# Designing a minibinder against ribonuclease VapC

A leucine sits on a short loop between helices of the archaeal ribonuclease VapC, offering a hydrophobic side chain surrounded by polar backbone groups. This loop, its neighbouring helices and a nearby pair of arginines formed the site for a 69-residue helical minibinder.

Target sequence: MEDVGTVGAACVDTDIITDYLRGREPGKSAYAGWREKAEVFITSITAFELLLGANLSLKREERIIEVESLLDQHNILAFARDSAREAAEKGAELRVKGAMVDIRDLLNASICLSKGIPILTKNKAHYERIKELIVLTPNQSPLTTKS

Starting binder sequence: SLKERIMSLTAEELDTFFDLQYAGVYGPPDDDDLAEVREALEELIADPDIPQEIKDRLQEIKDRLFGDD

In silico complex, binder last:
Amino acid sequence: MEDVGTVGAACVDTDIITDYLRGREPGKSAYAGWREKAEVFITSITAFELLLGANLSLKREERIIEVESLLDQHNILAFARDSAREAAEKGAELRVKGAMVDIRDLLNASICLSKGIPILTKNKAHYERIKELIVLTPNQSPLTTKS
Amino acid sequence: SLKERIMSLTAEELDTFFDLQYAGVYGPPDDDDLAEVREALEELIADPDIPQEIKDRLQEIKDRLFGDD
């Protein structure tokens, strides 16, 4: 059966991209597949995390060049007023329930929510508490399976 | 360069820098990642341009992170 939730776009989370940069599965194949067949976005939060890791790396300059080259290939989604509204709404809900998530995950998810774009991540648990967010994992592909 | 970076750090900052590498800057490290950290420490300890005081600290860090004690 064809997946009705199959989408032509995804925000690719940090953990997927770090797998790709290090030649590691499952993110390497997931990123390559999505980049080939769909529109890939990267949030400014993910861009920050990748650049922070590059600046902390043993091979700092080489890693910065790799990350900047990757970022240049994609539209970077900013944290803006619409994502701030989304983050505040979702954050308040989670705080009242005593179920708050890491602030970077909340901001990241809120950018995706404000644009109506799912997030592709290895860490579904980081995002599953955030209502209305569509979370994709590496075992899901933009390749539509035929029914 | 890595040499220039570690030579600009205090002893406490040096510990923190390598603790971060050991913990994994891009998520949980695997054996190859940890080998890279160990090799970087070994190369610095062997570098004739690095003062012995810093090498002694790097050796302590290496023993703490990779030692059998």

All structures and binding effects here were computed, and none was measured. Each variant was compared with its parent, the best design up to that point.

In the starting model, the binder's Leu2, Phe17, Gln21, Glu36 and Ala40 gathered around that leucine, the target's Leu58. The binder's Arg5 and Gln21 hydrogen-bonded to the nearby target backbone, and its Tyr26 lay against the target's helices. The binder's Asp30 paired with the target's Arg24, and its Asp33 with both Arg22 and Arg24.

## The charged rim and its neighbours

The first variant changed arginine 5 to tyrosine, leucine 20 to phenylalanine and aspartate 30 to leucine, and was predicted to bind much worse. In the parent, Arg5 in helix 1 had hydrogen-bonded to the backbone of the target's Asn55 and Ser57, Leu20 in helix 2 had grazed the target's Leu56, and Asp30 in the loop had formed a salt bridge. The variant could not be placed reliably on the target, so no single swap could be blamed.

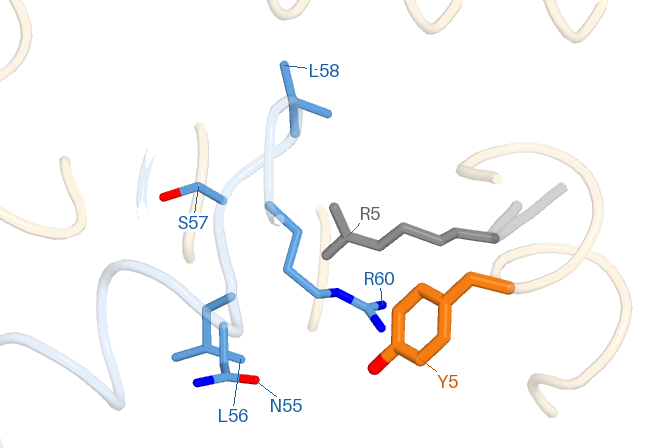
Arginine 5 to tyrosine near the target's Asn55, Ser57 and Arg60, with the old side chain gray, the new one orange and target residues blue. Dashes in these pictures mark polar contacts in a single prediction; the description keeps to bonds found in a majority of the models.

Changing aspartate 32 to glutamate, in helix 3, left predicted binding about the same. Asp32 had only brushed the target's Arg24, and the longer glutamate found no lasting partner, so there was apparently little to lose. The parent was kept.

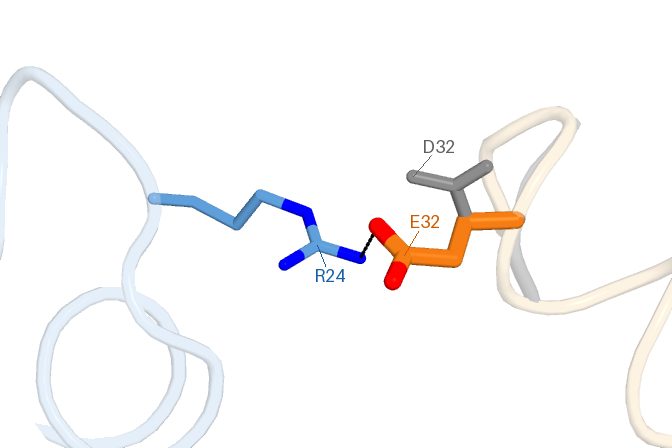
Aspartate 32 to glutamate beside the target's Arg24.

For aspartate 30 to isoleucine, the predicted effect was negative. Isoleucine still rested against the target's Arg24 but could not pair with its charge, and the binder's Asp33 also lost its salt bridge to that arginine. Nonpolar contact seemed a poor substitute for charge pairing here, and the swap was dropped.

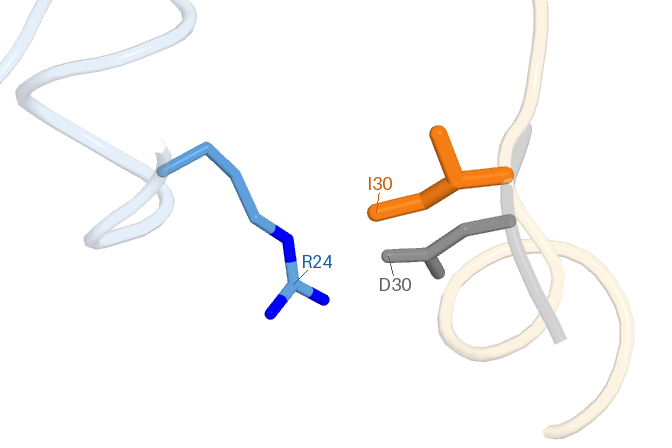
Aspartate 30 to isoleucine beside the target's Arg24.

Aspartate 32 to asparagine made no real difference to the prediction and was not retained. The neutral amide had no regular contact with the target, and the binder's Glu36 slipped off the target's Leu58. With glutamate and asparagine both tolerated, position 32 appeared to lie outside the working interface.

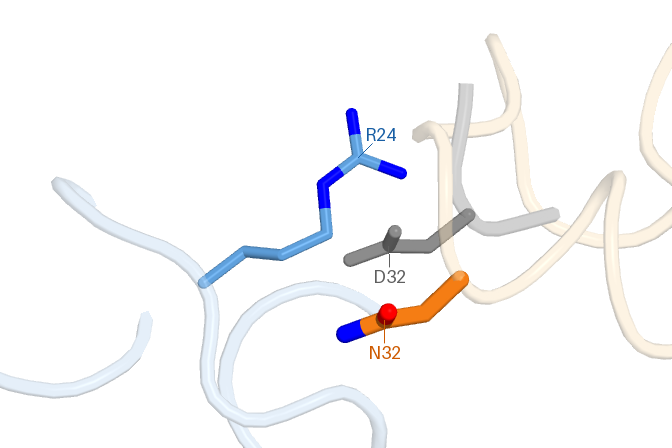
Aspartate 32 to asparagine beside the target's Arg24.

Glutamine 21 to leucine, aspartate 30 to glutamate and aspartate 33 to methionine together came out far behind in the prediction. No dependable binding arrangement emerged. Leucine could not supply the hydrogen bond from Gln21 to the backbone of the target's Leu56, and methionine could not replace Asp33's salt bridges. Either loss, or the longer acid at position 30, may have contributed.

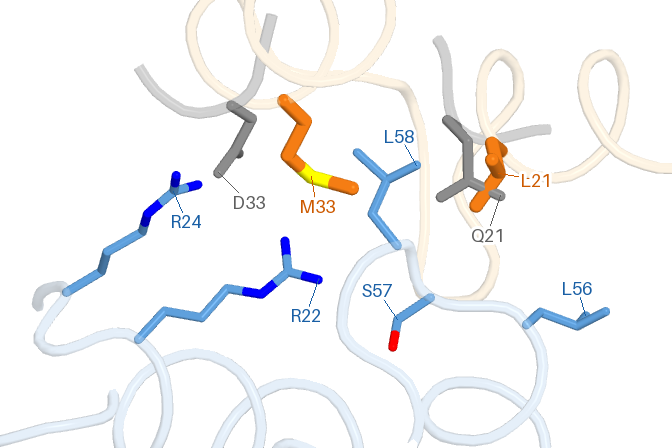
Glutamine 21 to leucine and aspartate 33 to methionine, with the target's Arg22, Arg24, Leu56 and Leu58.

Predicted binding was also much weaker with leucine 20 to phenylalanine, glutamine 21 to lysine and aspartate 33 to glutamate. The position of the binder was again uncertain. Glutamate preserved the charge facing the target's arginines, while the other swaps put bulk and positive charge where the parent had met the target's Leu56 and Leu58. Their effects could not be separated, and the starting design remained the parent.

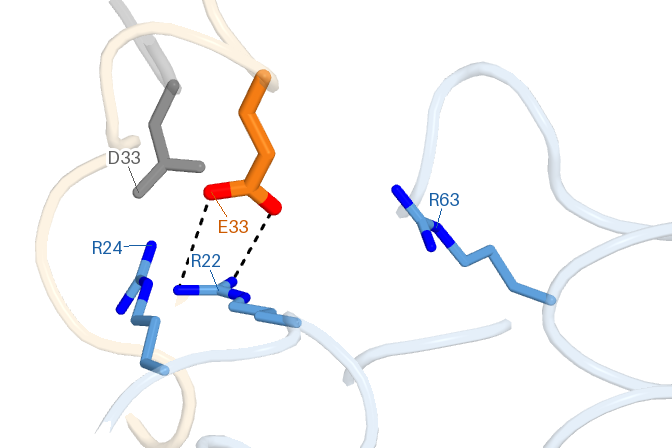
Aspartate 33 to glutamate near the target's Arg22, Arg24 and Arg63.

Glutamate 36 to lysine, a charge reversal in helix 3, was predicted to bind about as well as the parent. The salt bridge to the target's Lys59 disappeared and contact with its Leu58 faded, while the binder's Pro28 gained a backbone hydrogen bond to the target's Arg22. That bond may have compensated, or the salt bridge may have been worth little. The swap was not kept.

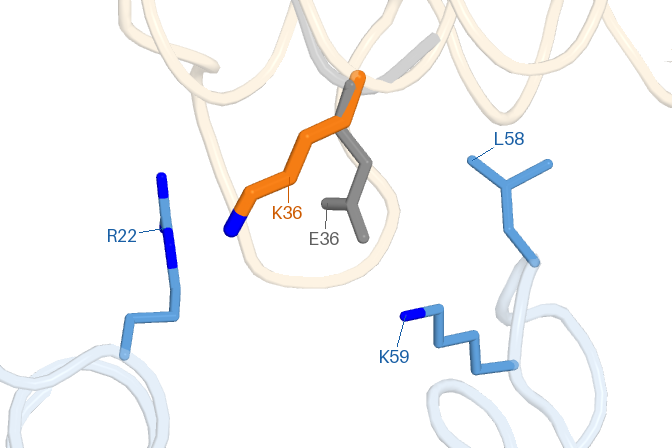
Glutamate 36 to lysine, with the target's Arg22, Leu58 and Lys59.

## The target's Leu58 loop and adjoining helices

With glutamine 21 to asparagine, predicted binding was stronger. The shorter amide in helix 2 kept both the hydrogen bond to the backbone of the target's Leu56 and the contact with its Leu58, and added a bond to the Leu58 backbone. Elsewhere, the binder's Val25 reached the target's Ser57, and its Tyr26 and Asp30 engaged the target's Arg22, although Tyr26 lost its bond to the target's Leu50 backbone. An amide can both donate and accept hydrogen bonds, and asparagine's reach probably suited this loop better. This variant became the parent.

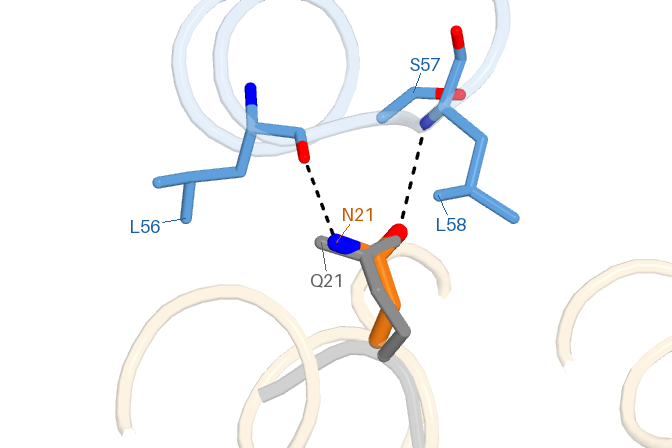
Glutamine 21 to asparagine against the target's Leu56, Ser57 and Leu58.

The pairing of asparagine 21 to alanine with tyrosine 26 to phenylalanine was predicted to bind worse and was set aside. Ala21 still touched the target's Leu58 but made none of the amide's hydrogen bonds, and the binder's Ala40 lost contact with that leucine. Phe26 kept the tyrosine's neighbours and added the target's Leu21 and Val67. Losing the hydrogen bonds was a plausible cause, though neither swap was tested alone.

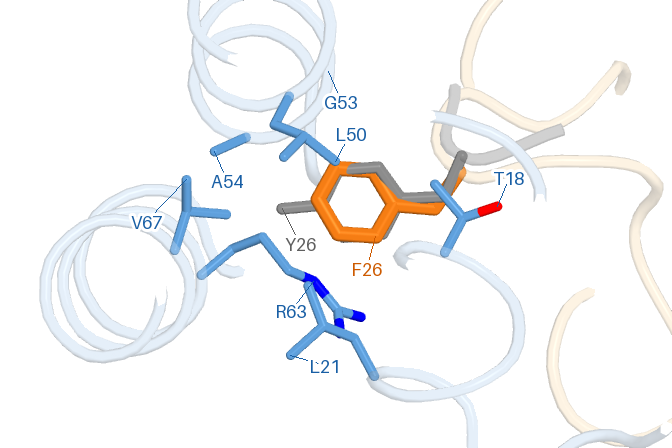
Tyrosine 26 to phenylalanine among the target's Thr18, Leu21, Gly53, Ala54, Arg63 and Val67.

Leucine 2 to lysine, in helix 1, came out behind in the prediction. Leu2 had nestled against the target's Leu58, whereas lysine hardly reached it. A flexible, charged side chain probably covered this hydrophobic spot less well, and Leu2 stayed.

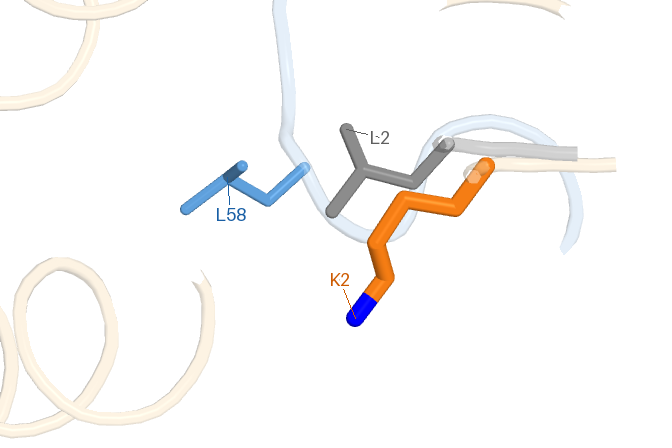
Leucine 2 to lysine beside the target's Leu58.

The predicted effect of arginine 5 to valine was strongly negative. Valine, short and without side-chain donors, lost the bonds to the backbone of the target's Asn55 and Ser57 and the contact with its Arg60. The binder's Asp30 also gave up its salt bridge to the target's Arg22. Arginine's length and hydrogen bonding seemed to anchor helix 1, and the parent stood.

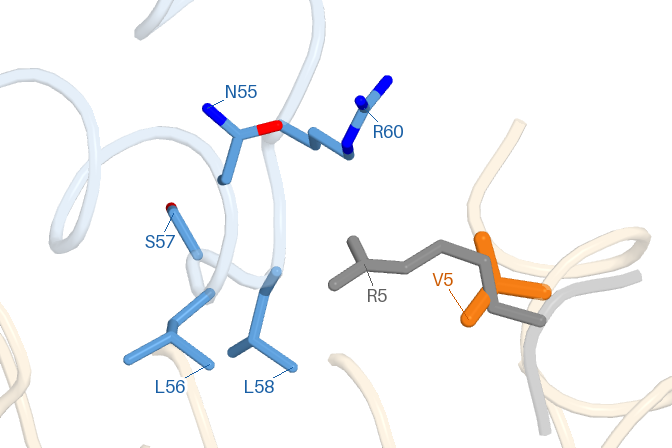
Arginine 5 to valine near the target's Asn55, Ser57 and Arg60.

A variant combining proline 28 to serine, alanine 40 to tyrosine and glutamine 59 to arginine came out ahead in the prediction. In the binder's loop, Ser28 made a backbone hydrogen bond to the target's Arg22, which Pro28 had only skimmed. In helix 3, Tyr40 extended alanine's contact with the target's Leu58 to its Lys59. The binder's position 59, in helix 4, had no persistent target contact before or after. The binder's Tyr26 gained a hydrogen bond to the target's Glu66, while Val25 left the target's Gly53 and Asp30 lost its bridge to Arg22. Ser28 and Tyr40 were the likelier contributors, but neither was isolated. All three swaps were carried forward.

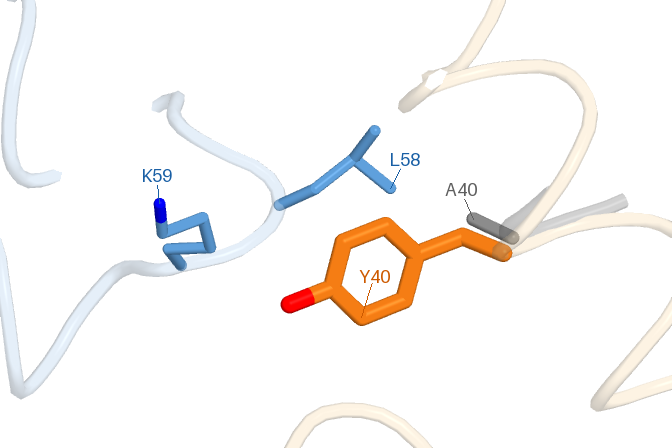
Alanine 40 to tyrosine beside the target's Leu58 and Lys59.

Valine 25 to methionine was predicted to bind far worse. Val25, in the binder's loop, had sat against the target's Leu56 and Ser57, but methionine lay against its Glu49, Leu52 and Gly53 instead. The neighbouring Tyr26 shifted too, leaving the target's Leu21, Arg22 and Ala54 for Thr14, Thr18 and the Glu49 backbone. The longer side chain appeared to displace the loop, and Val25 was retained.

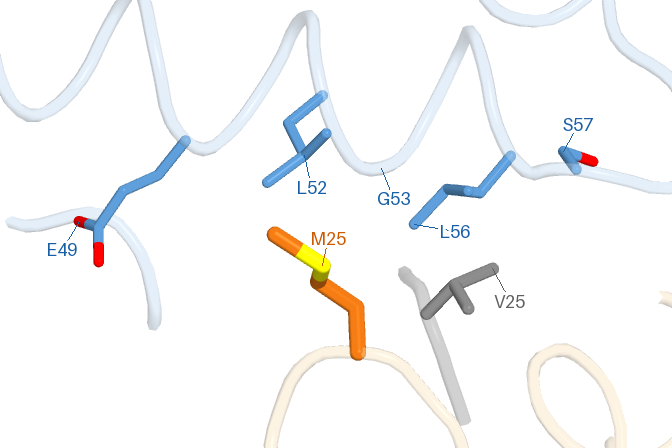
Valine 25 to methionine, with the target's Glu49, Leu52, Gly53, Leu56 and Ser57.

Two swaps in helix 2, phenylalanine 17 to leucine and leucine 20 to isoleucine, had a positive predicted effect. Leu17 kept the contact with the target's Leu58, and Ile20 turned a glancing contact with its Leu56 into close packing. The binder's Val25 regained the target's Gly53, while Tyr26 traded the target's Leu21, Arg22 and Ala54 side contacts for Thr18 and a bond to the Leu50 backbone. The aliphatic pair may have fitted the target's leucines more snugly, though the credit could not be divided. Both swaps entered the parent.

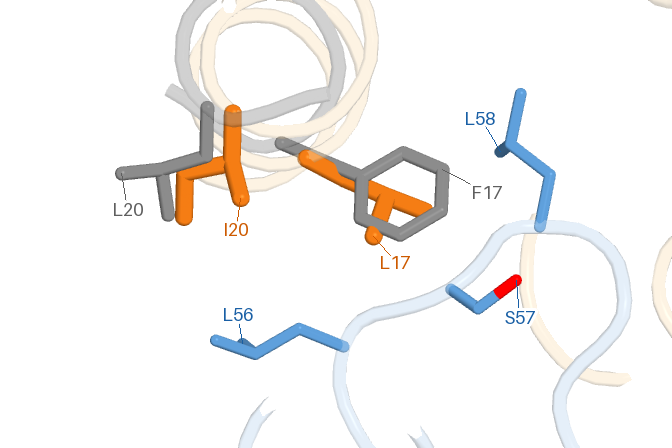
Phenylalanine 17 to leucine and leucine 20 to isoleucine, against the target's Leu56, Ser57 and Leu58.

## The flanks beside the target's Lys59 and Arg60

Arginine 5 to tyrosine, now on its own, made predicted binding much weaker and was discarded. The swap removed a positive charge close to the target's Arg60, but also the bonds to the backbone of its Asn55 and Ser57, and tyrosine found no stable contact. Since a small and a large replacement both fared poorly, those bonds apparently outweighed any repulsion.

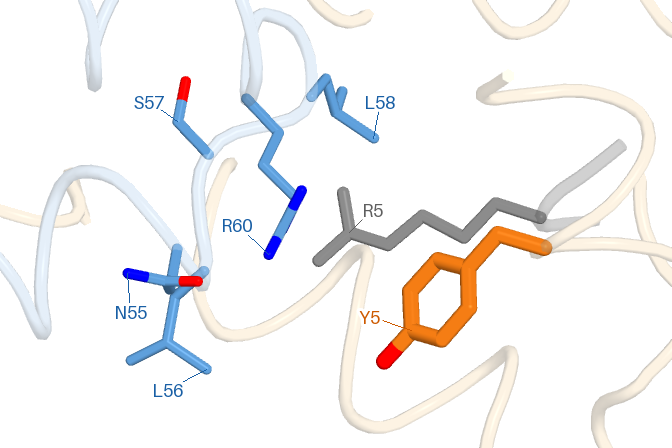
Arginine 5 to tyrosine near the target's Asn55, Ser57, Leu58 and Arg60.

Glutamate 36 to methionine with tyrosine 40 to tryptophan fell behind the parent in the prediction. Met36 touched the target's Leu58 and Lys59 but could not form the salt bridge, while Trp40 kept Leu58 and lost Lys59. Lysine at position 36 had been tolerated in an earlier parent, so the missing bridge alone was a doubtful explanation. The larger ring may have fitted less well, but the contacts did not settle the matter. Neither swap was kept.

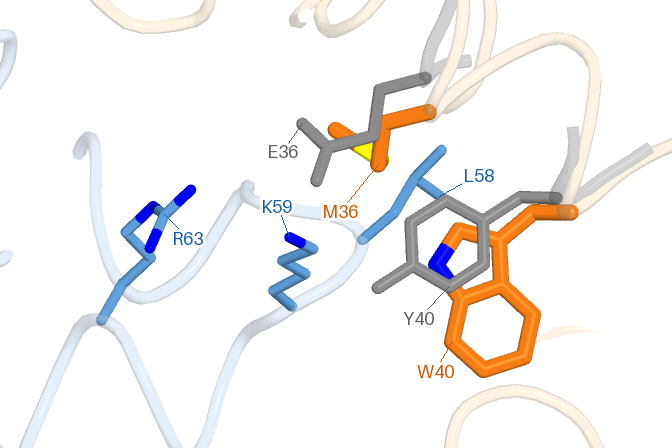
Glutamate 36 to methionine and tyrosine 40 to tryptophan, with the target's Leu58, Lys59 and Arg63.

## The whole interface

The best design carried Leu17, Ile20, Asn21, Ser28, Tyr40 and Arg59. It was predicted to bind far better than the starting design, and its interface was modelled with confidence.

Final binder sequence: SLKERIMSLTAEELDTLFDINYAGVYGSPDDDDLAEVREYLEELIADPDIPQEIKDRLREIKDRLFGDD

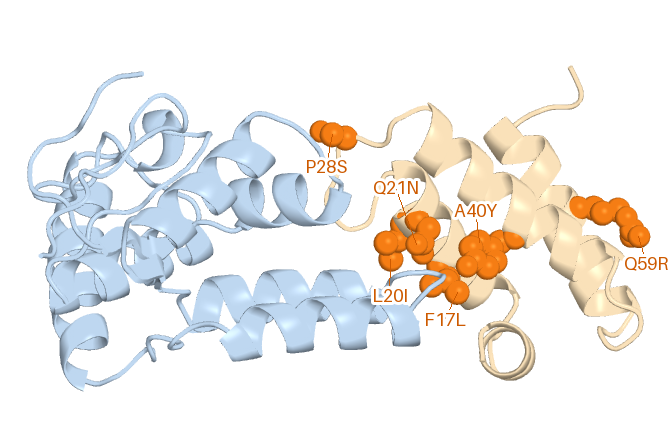
The final complex, with the target pale blue, the binder pale orange and the side chains that differ from the start as orange spheres.

The predictions favored a hydrophobic collar around the target's Leu58, supplied by the binder's Leu2, Leu17, Phe18, Val37 and Tyr40, with Ile20 against the target's Leu56. They also favored polar side chains able to reach the backbone of this stretch, namely arginine at binder position 5 and asparagine at 21. In the binder's loop, compact valine was preferred at 25, next to a Tyr26 that lay along the target's helices. The target's Arg22 and Arg24 were met by Asp30, Asp33 and backbone hydrogen bonds from the binder's loop around Ser28. Binder position 32 was permissive, and position 36 tolerated a charge reversal.

The predictions argued against valine or tyrosine at position 5, lysine at 2, methionine at 25 and isoleucine in place of the acid at 30. Phenylalanine at 20, replacements for the amide at 21, the aspartate at 33 or the tyrosine at 26, and methionine at 36 with tryptophan at 40 appeared only in unfavorable combinations, so the case against each was less certain.